Engineer: This site on a bacterial response regulator receiver protein mixes aromatic and aliphatic side chains with charged ones. How does a 64-residue minibinder cover the greasy parts while satisfying their polar neighbours?

The target: MSSVLIVENNDFFRRSFKEILKMYIPSLSVYESVDGSDVLAKIEQTSPDMVFMDIRLPGKNGLDLTREIKGHHPNLVISVFTSYDLPEYRKIAEEYGADHFVLKDALSGAEIAAMVKAVIEKKKRMAPVVNRKRATFVVQASIN

The starting binder: DKLKELLKLMFKDLAGYGLSPKQKKKLKEEEKKFYEKVKKGEITSAEQLFNIYKAMLKAFKKDN

This is the structural model for those sequences.
Amino acid sequence: MSSVLIVENNDFFRRSFKEILKMYIPSLSVYESVDGSDVLAKIEQTSPDMVFMDIRLPGKNGLDLTREIKGHHPNLVISVFTSYDLPEYRKIAEEYGADHFVLKDALSGAEIAAMVKAVIEKKKRMAPVVNRKRATFVVQASIN
Amino acid sequence: DKLKELLKLMFKDLAGYGLSPKQKKKLKEEEKKFYEKVKKGEITSAEQLFNIYKAMLKAFKKDN
């Protein structure tokens, strides 16, 4: 069935995010990585449809991790989440292959769940002509 | 109780910001208020807590 991996050090954000997703998508399997050290192994073990990636992890840069993951899994949807709207973060995320760049305070739980549902829906349709990267920064432009 | 645990984690995270003494006092008042709301059943979901958290973060950004 469908699954996501949440890479987030903040216990409240990570656990509340998991509960919100499961409330909207009860069949969703939600996996967690607290510090990002096991992300590649967990991706191979769980084959998630989508990864939520925090930029700031203990001793690790989530943007660098995004690039590394995309090198191994170019079609894996990675949504970068951050508390900071810095232009260089947006530029690097796009350059490194992130599918979305989202401010943590910008989306409701329902909107985050809709994002997950949209990713799952696109994978079911197998629509290779759809440009996944086109959608990366539309969400940022409309949210602040 | 999952909601009470989430509420505790929420305020622990908010307390970790570089808050002024006035902001810290306000945070403690809000924590007590929201615990009462959970006890009364006025807050019943993780989504409600998440929305409250976002509102508080937005308020802290405005005070910057």

Analyst: Every structure and effect on binding here is a model's prediction, untested by any assay. The binder starts with two helices against the site. Its first helix faces the target's Asn10, Asp11, Phe12, Arg15, Ser16 and Glu19. Its third reaches the target's Phe12, Phe13, Ile20, Tyr24 and the stretch from Asp105 to Ala110.

Engineer: True or false: A46N+L49P would cost the binder some of its binding.

Analyst: True, a large loss is predicted, so the start remains the working design. Binder Ala46 grazes target Ser16, Glu19 and Ile20, and binder Leu49 rests on target Phe12. The candidate has no reliable placement. Proline may disrupt the third helix, though asparagine could contribute.

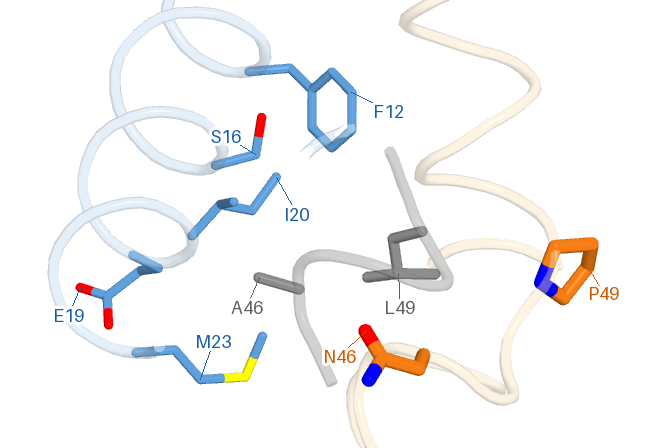
A46N+L49P overlaid on the earlier pose near target Phe12, Ser16, Glu19 and Ile20, with old side chains gray, new ones orange and target residues blue. Throughout, dashed lines are the polar contacts of just the one model drawn; only those that persist from model to model count as bonds in the text.

Engineer: Is binding gained or reduced with S45T+Y53N?

Analyst: Gained, in the prediction, and this becomes the working design. In a binder loop, Ser45 only brushes target Met23, whereas Thr45 packs against it, plausibly through its extra methyl. Binder Asn53 keeps the tyrosine's contact with target Phe12. Either substitution could supply the gain.

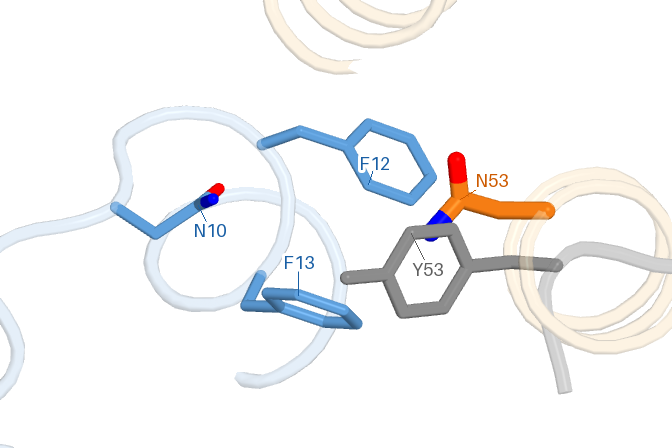
Y53N beside target Asn10, Phe12 and Phe13.

Engineer: After L9R+L49F+F50Y, does binding go down?

Analyst: Yes, predicted binding falls sharply, and we keep the working design. Binder Leu9 lies against target Asp11, Phe12 and Arg15, while binder Leu49 covers target Phe12 and binder Phe50 meets target Phe13 and Ile20. No dependable pose emerges. Added charge near target Arg15 or crowding by the larger rings could be responsible.

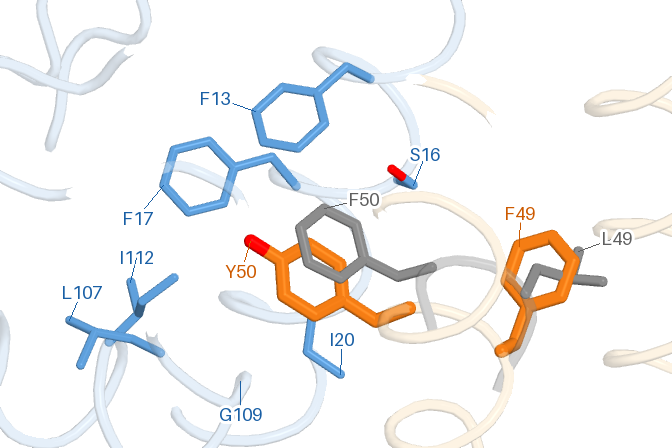
F50Y and L49F with target Phe13, Ser16, Ile20 and Leu107.

Engineer: Is L6M+L9N predicted to be the better binder?

Analyst: No, it is predicted to be far worse and is dropped. Binder Leu6 sits on target Arg15 and Ser16, a helical turn from binder Leu9. Replacing them with a flexible chain and a polar amide may loosen that face, but the complex is too uncertain to show how.

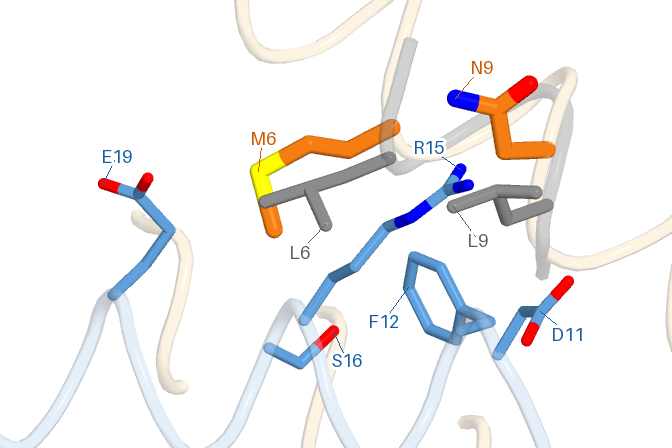
L6M+L9N near target Asp11, Phe12, Arg15 and Ser16.

Engineer: True or false: E47G+L49V would weaken binding.

Analyst: True, the predicted loss is large, so neither stays. Binder Glu47 packs against target Ile20, Met23 and Tyr24, and hydrogen-bonds to that tyrosine and the backbone of target Gly109 and Ala110. Glycine has no side chain for this, and valine shortens the reach toward target Phe12. The candidate finds no convincing pose.

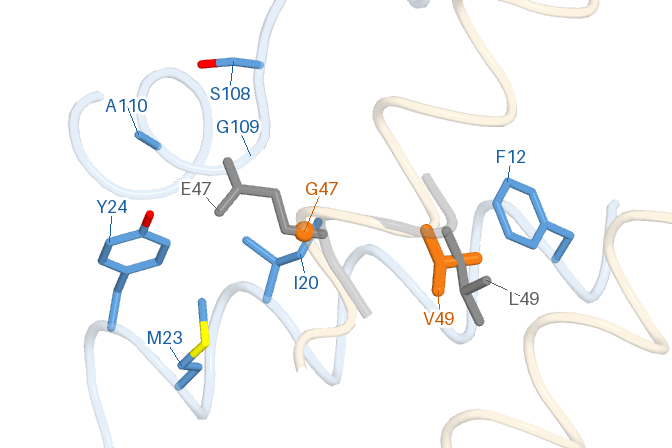
E47G+L49V with target Phe12, Ile20, Tyr24, Gly109 and Ala110.

Engineer: Does A46S+F50M gain binding or reduce it?

Analyst: It greatly reduces predicted binding and is discarded. Binder Ser46 keeps alanine's light contacts, and binder Met50 retains target Phe13 and Ile20 while adding Ser16. However, binder Glu47 loses its packing on target Tyr24 and its bond to target Ala110's backbone, and binder Lys54 loses its bond to target Leu107's backbone. The phenyl ring may help seat the whole helix, although the serine could also matter.

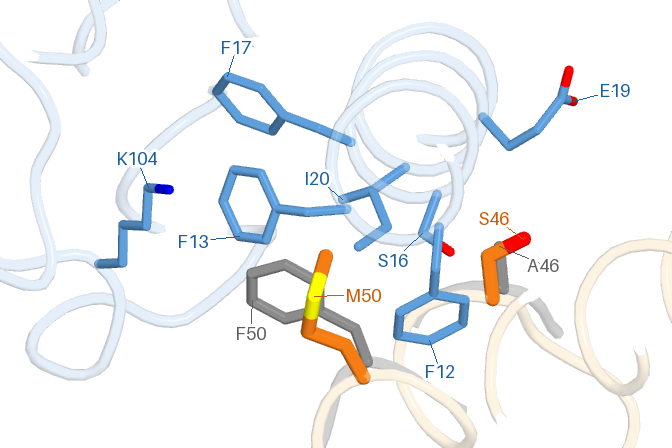
F50M and A46S near target Phe13, Ser16, Glu19 and Ile20.

Engineer: With E47K+L49A+F50E, does binding drop?

Analyst: Yes, steeply in the model, and the working design stands. No trustworthy pose remains. Lysine cannot accept hydrogen bonds as binder Glu47 can, alanine offers target Phe12 less surface, and glutamate would put charge against target Phe13 and Ile20. Any of these might hurt.

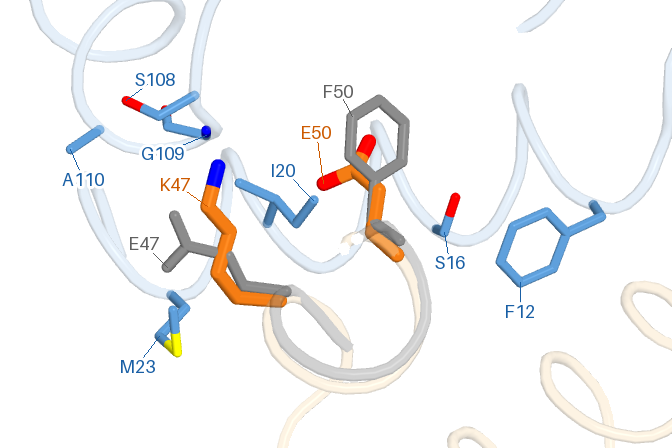
E47K and F50E overlaid on the earlier pose near target Phe12, Ile20, Gly109 and Ala110.

Engineer: Is K4E+S20T+N53Q predicted to bind better?

Analyst: Yes, it is predicted better, and all three enter the working design. Binder positions 4, in the first helix, and 20, in a loop, make no lasting target contact before or after. Binder Gln53 touches target Phe12, as asparagine does. Glutamine generally suits helices better, but the contacts don't explain the gain.

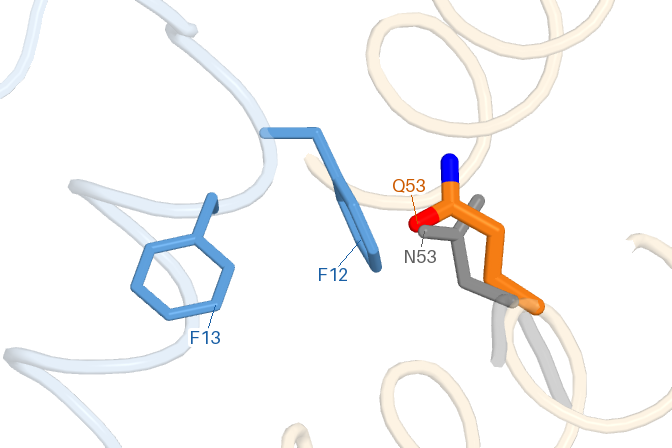
N53Q beside target Phe12 and Phe13.

Engineer: True or false: A46D+Q53M would cost some binding.

Analyst: True, and the computed cost is large, so we leave both out. Binder Ala46 now packs against target Glu19, where aspartate would bring like charges together. Methionine seems chemically reasonable beside target Phe12, but without a credible pose its part is unknown.

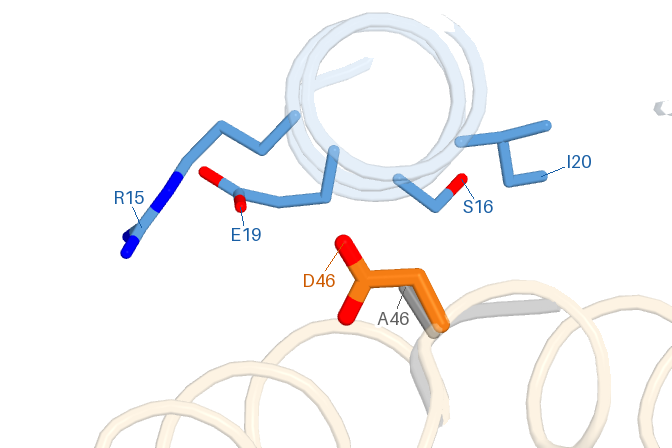
A46D overlaid on the earlier pose near target Arg15, Ser16, Glu19 and Ile20.

Engineer: Is binding gained or reduced with E5Y+L9V?

Analyst: Heavily reduced, by prediction, with no settled pose, so the working design is unchanged. Binder Glu5 forms a salt bridge with target Arg15 that neutral tyrosine cannot replace. Valine at binder position 9 is shorter than leucine and less comfortable in a helix. Both are possible causes.

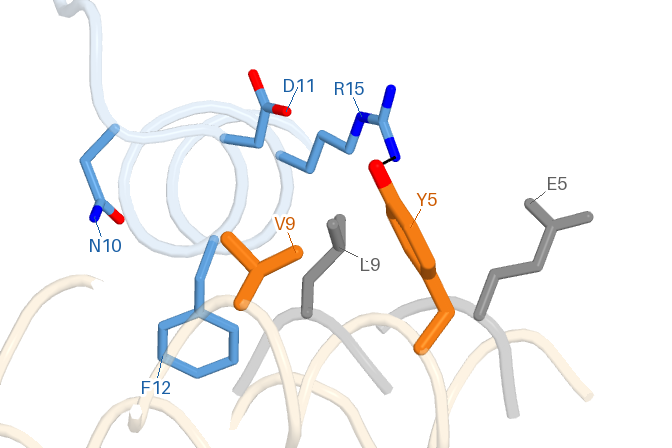
L9V and E5Y with target Asp11, Phe12 and Arg15.

Engineer: After L9I+D13S+F50Y, does binding decline?

Analyst: Yes, a large decline is predicted, and the candidate is set aside. Binder Ile9 keeps leucine's contacts, and binder Ser13 preserves aspartate's hydrogen bond to target Asn10. Binder Tyr50 keeps its packing and adds a hydrogen bond to target Lys104's backbone. Yet binder Ala46 no longer packs on target Glu19, nor binder Glu47 on target Tyr24. The new bond may come at the price of a shifted helix.

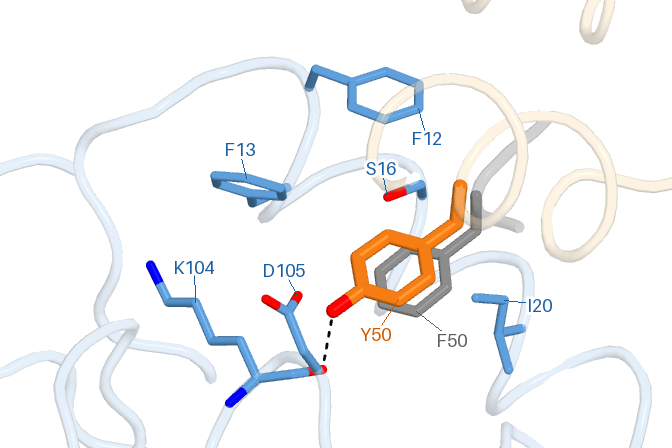
F50Y near target Phe13, Ile20, Lys104 and Asp105.

Engineer: Is Y17R+D63E predicted to be the stronger binder?

Analyst: Yes, it is predicted stronger and becomes the working design. Binder Tyr17, in a loop, has no persistent target contact, while Arg17 just grazes target Asn10. Binder position 63, in the third helix, stays clear of the target either way. So light a touch hardly accounts for the gain.

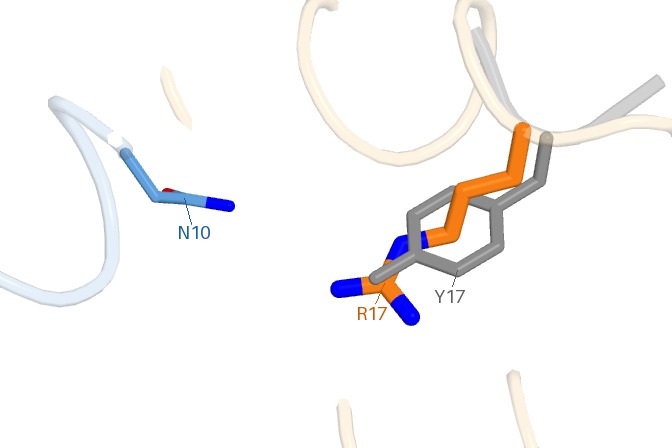
Y17R beside target Asn10.

Engineer: True or false: E47I+F50Y+Q53E would give up some binding.

Analyst: True, much of it in the model, so none is kept. Isoleucine cannot make binder Glu47's hydrogen bonds to target Tyr24 and the Gly109 backbone. The other substitutions add a hydroxyl near target Phe13 and a charge near target Phe12. The placement is too doubtful to separate these effects.

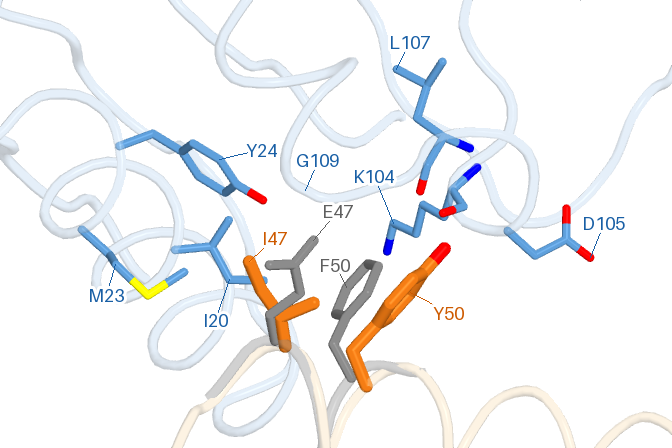
E47I and F50Y overlaid on the earlier pose near target Ile20, Tyr24, Lys104 and Gly109.

Engineer: Does M10W+D13E raise or lower binding?

Analyst: It lowers predicted binding drastically and is rejected. Binder Met10 lies on target Phe12, and binder Asp13 hydrogen-bonds to target Asn10. Both replacements are larger and may overfill this corner, though no firm pose is available to confirm that.

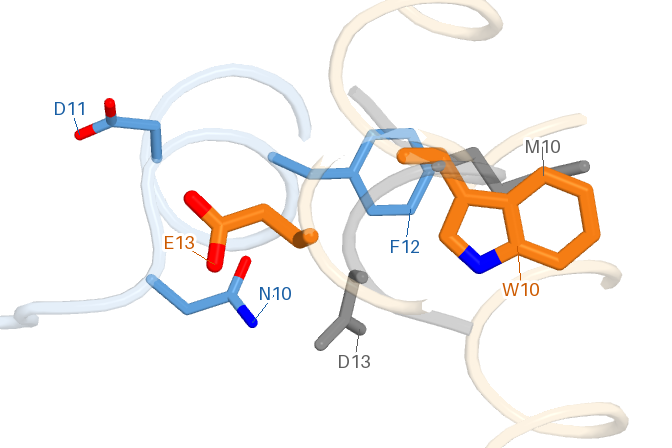
D13E and M10W with target Asn10, Asp11 and Phe12.

Engineer: With A46D+K54N, does binding go down?

Analyst: Yes, far down in the prediction, with no reliable pose, so the working design holds. Binder Lys54 packs against target Asp105 and hydrogen-bonds to target Leu107's backbone, and asparagine lacks its reach and charge. Aspartate may again repel target Glu19, but it is never tested alone.

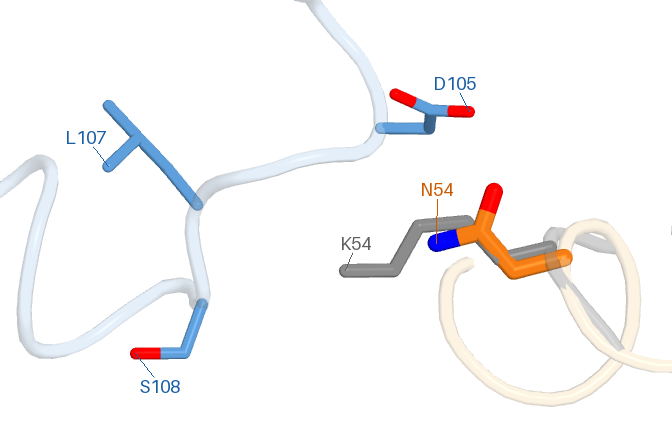
K54N overlaid on the earlier pose near target Asp105, Leu107 and Ser108.

Engineer: Is T45S+Q53K predicted to bind better?

Analyst: No, it is predicted worse and is not adopted. Binder Lys53 still touches target Phe12, but binder Ser45 gives up threonine's packing on target Met23, and binder Glu47 loses its bond to target Gly109's backbone. This fits a useful role for threonine's methyl, though lysine may share the blame.

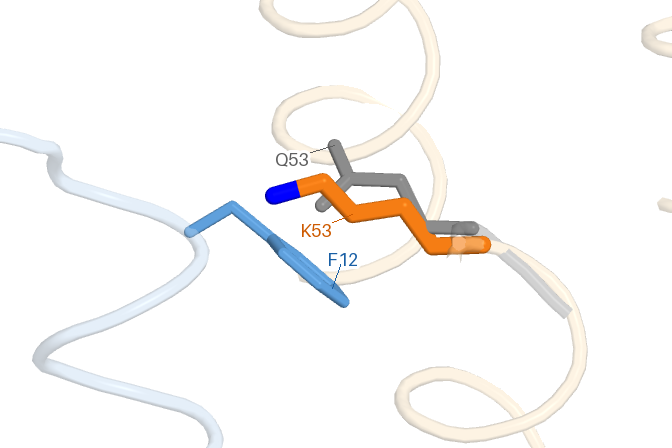
Q53K beside target Phe12.

Engineer: True or false: L9A+K24R would cost some binding.

Analyst: False, predicted binding is about level, and the working design stays. Binder Ala9 keeps target Phe12 but loses Asp11 and Arg15, while binder Leu6 gains contact with target Phe12, perhaps compensating. Binder position 24, in the second helix, has no regular target contact either way. Leucine's bulk at position 9 therefore seems dispensable, so its loss alone probably doesn't explain the earlier setbacks.

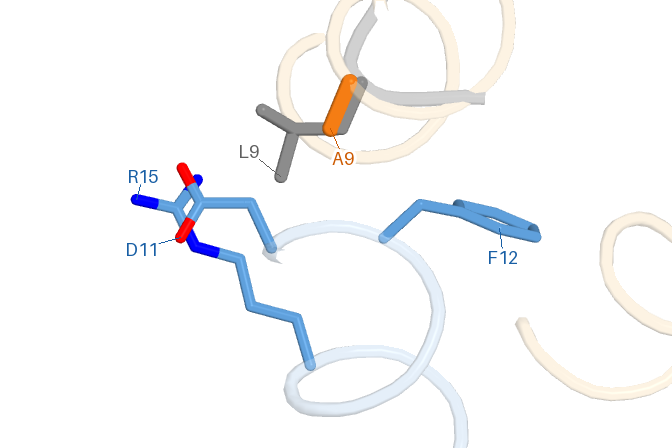
L9A with target Asp11, Phe12 and Arg15.

Engineer: Which design is best overall?

Analyst: The one carrying K4E+Y17R+S20T+S45T+Y53Q+D63E. It is predicted to bind far better than the start, with a confidently modelled interface.

Its sequence: DKLEELLKLMFKDLAGRGLTPKQKKKLKEEEKKFYEKVKKGEITTAEQLFNIQKAMLKAFKKEN

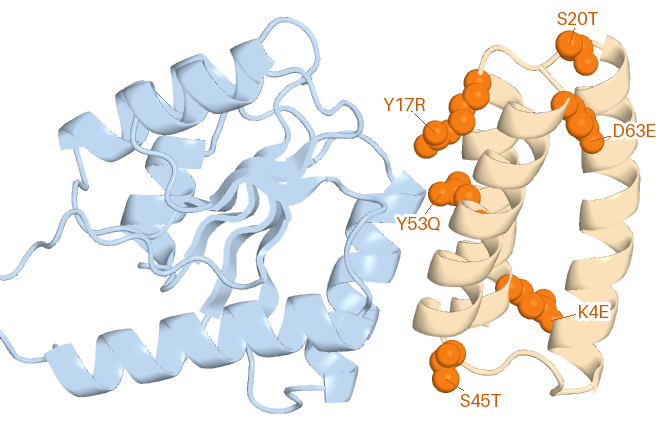
The final complex, with the target pale blue, the binder pale orange and side chains that differ from the start as orange spheres.

Engineer: What does this target want from a binder?

Analyst: The predictions favor nonpolar cover for target Phe12, from binder Leu9, Met10 and Leu49, and a phenyl ring at binder position 50 against target Phe13 and Ile20. Alanine appears tolerated at binder position 9, and glutamine serves at 53. They also favor binder Thr45 on target Met23 and a small, uncharged binder Ala46 beside target Glu19.

Around that core, the favored design pairs binder Lys2 with target Glu19, binder Glu5 with target Arg15, and binder Asp13 with target Asn10. Binder Glu47 hydrogen-bonds to target Tyr24 and the Gly109 backbone, and binder Lys54 to target Leu107's backbone.

Because substitutions come in groups, individual preferences are inferences. The predictions argue against proline in the binder's third helix, an acid facing target Glu19, extra bulk around target Phe12, and replacing binder Glu47, Leu49 or Phe50, even when the replacement offers a new contact.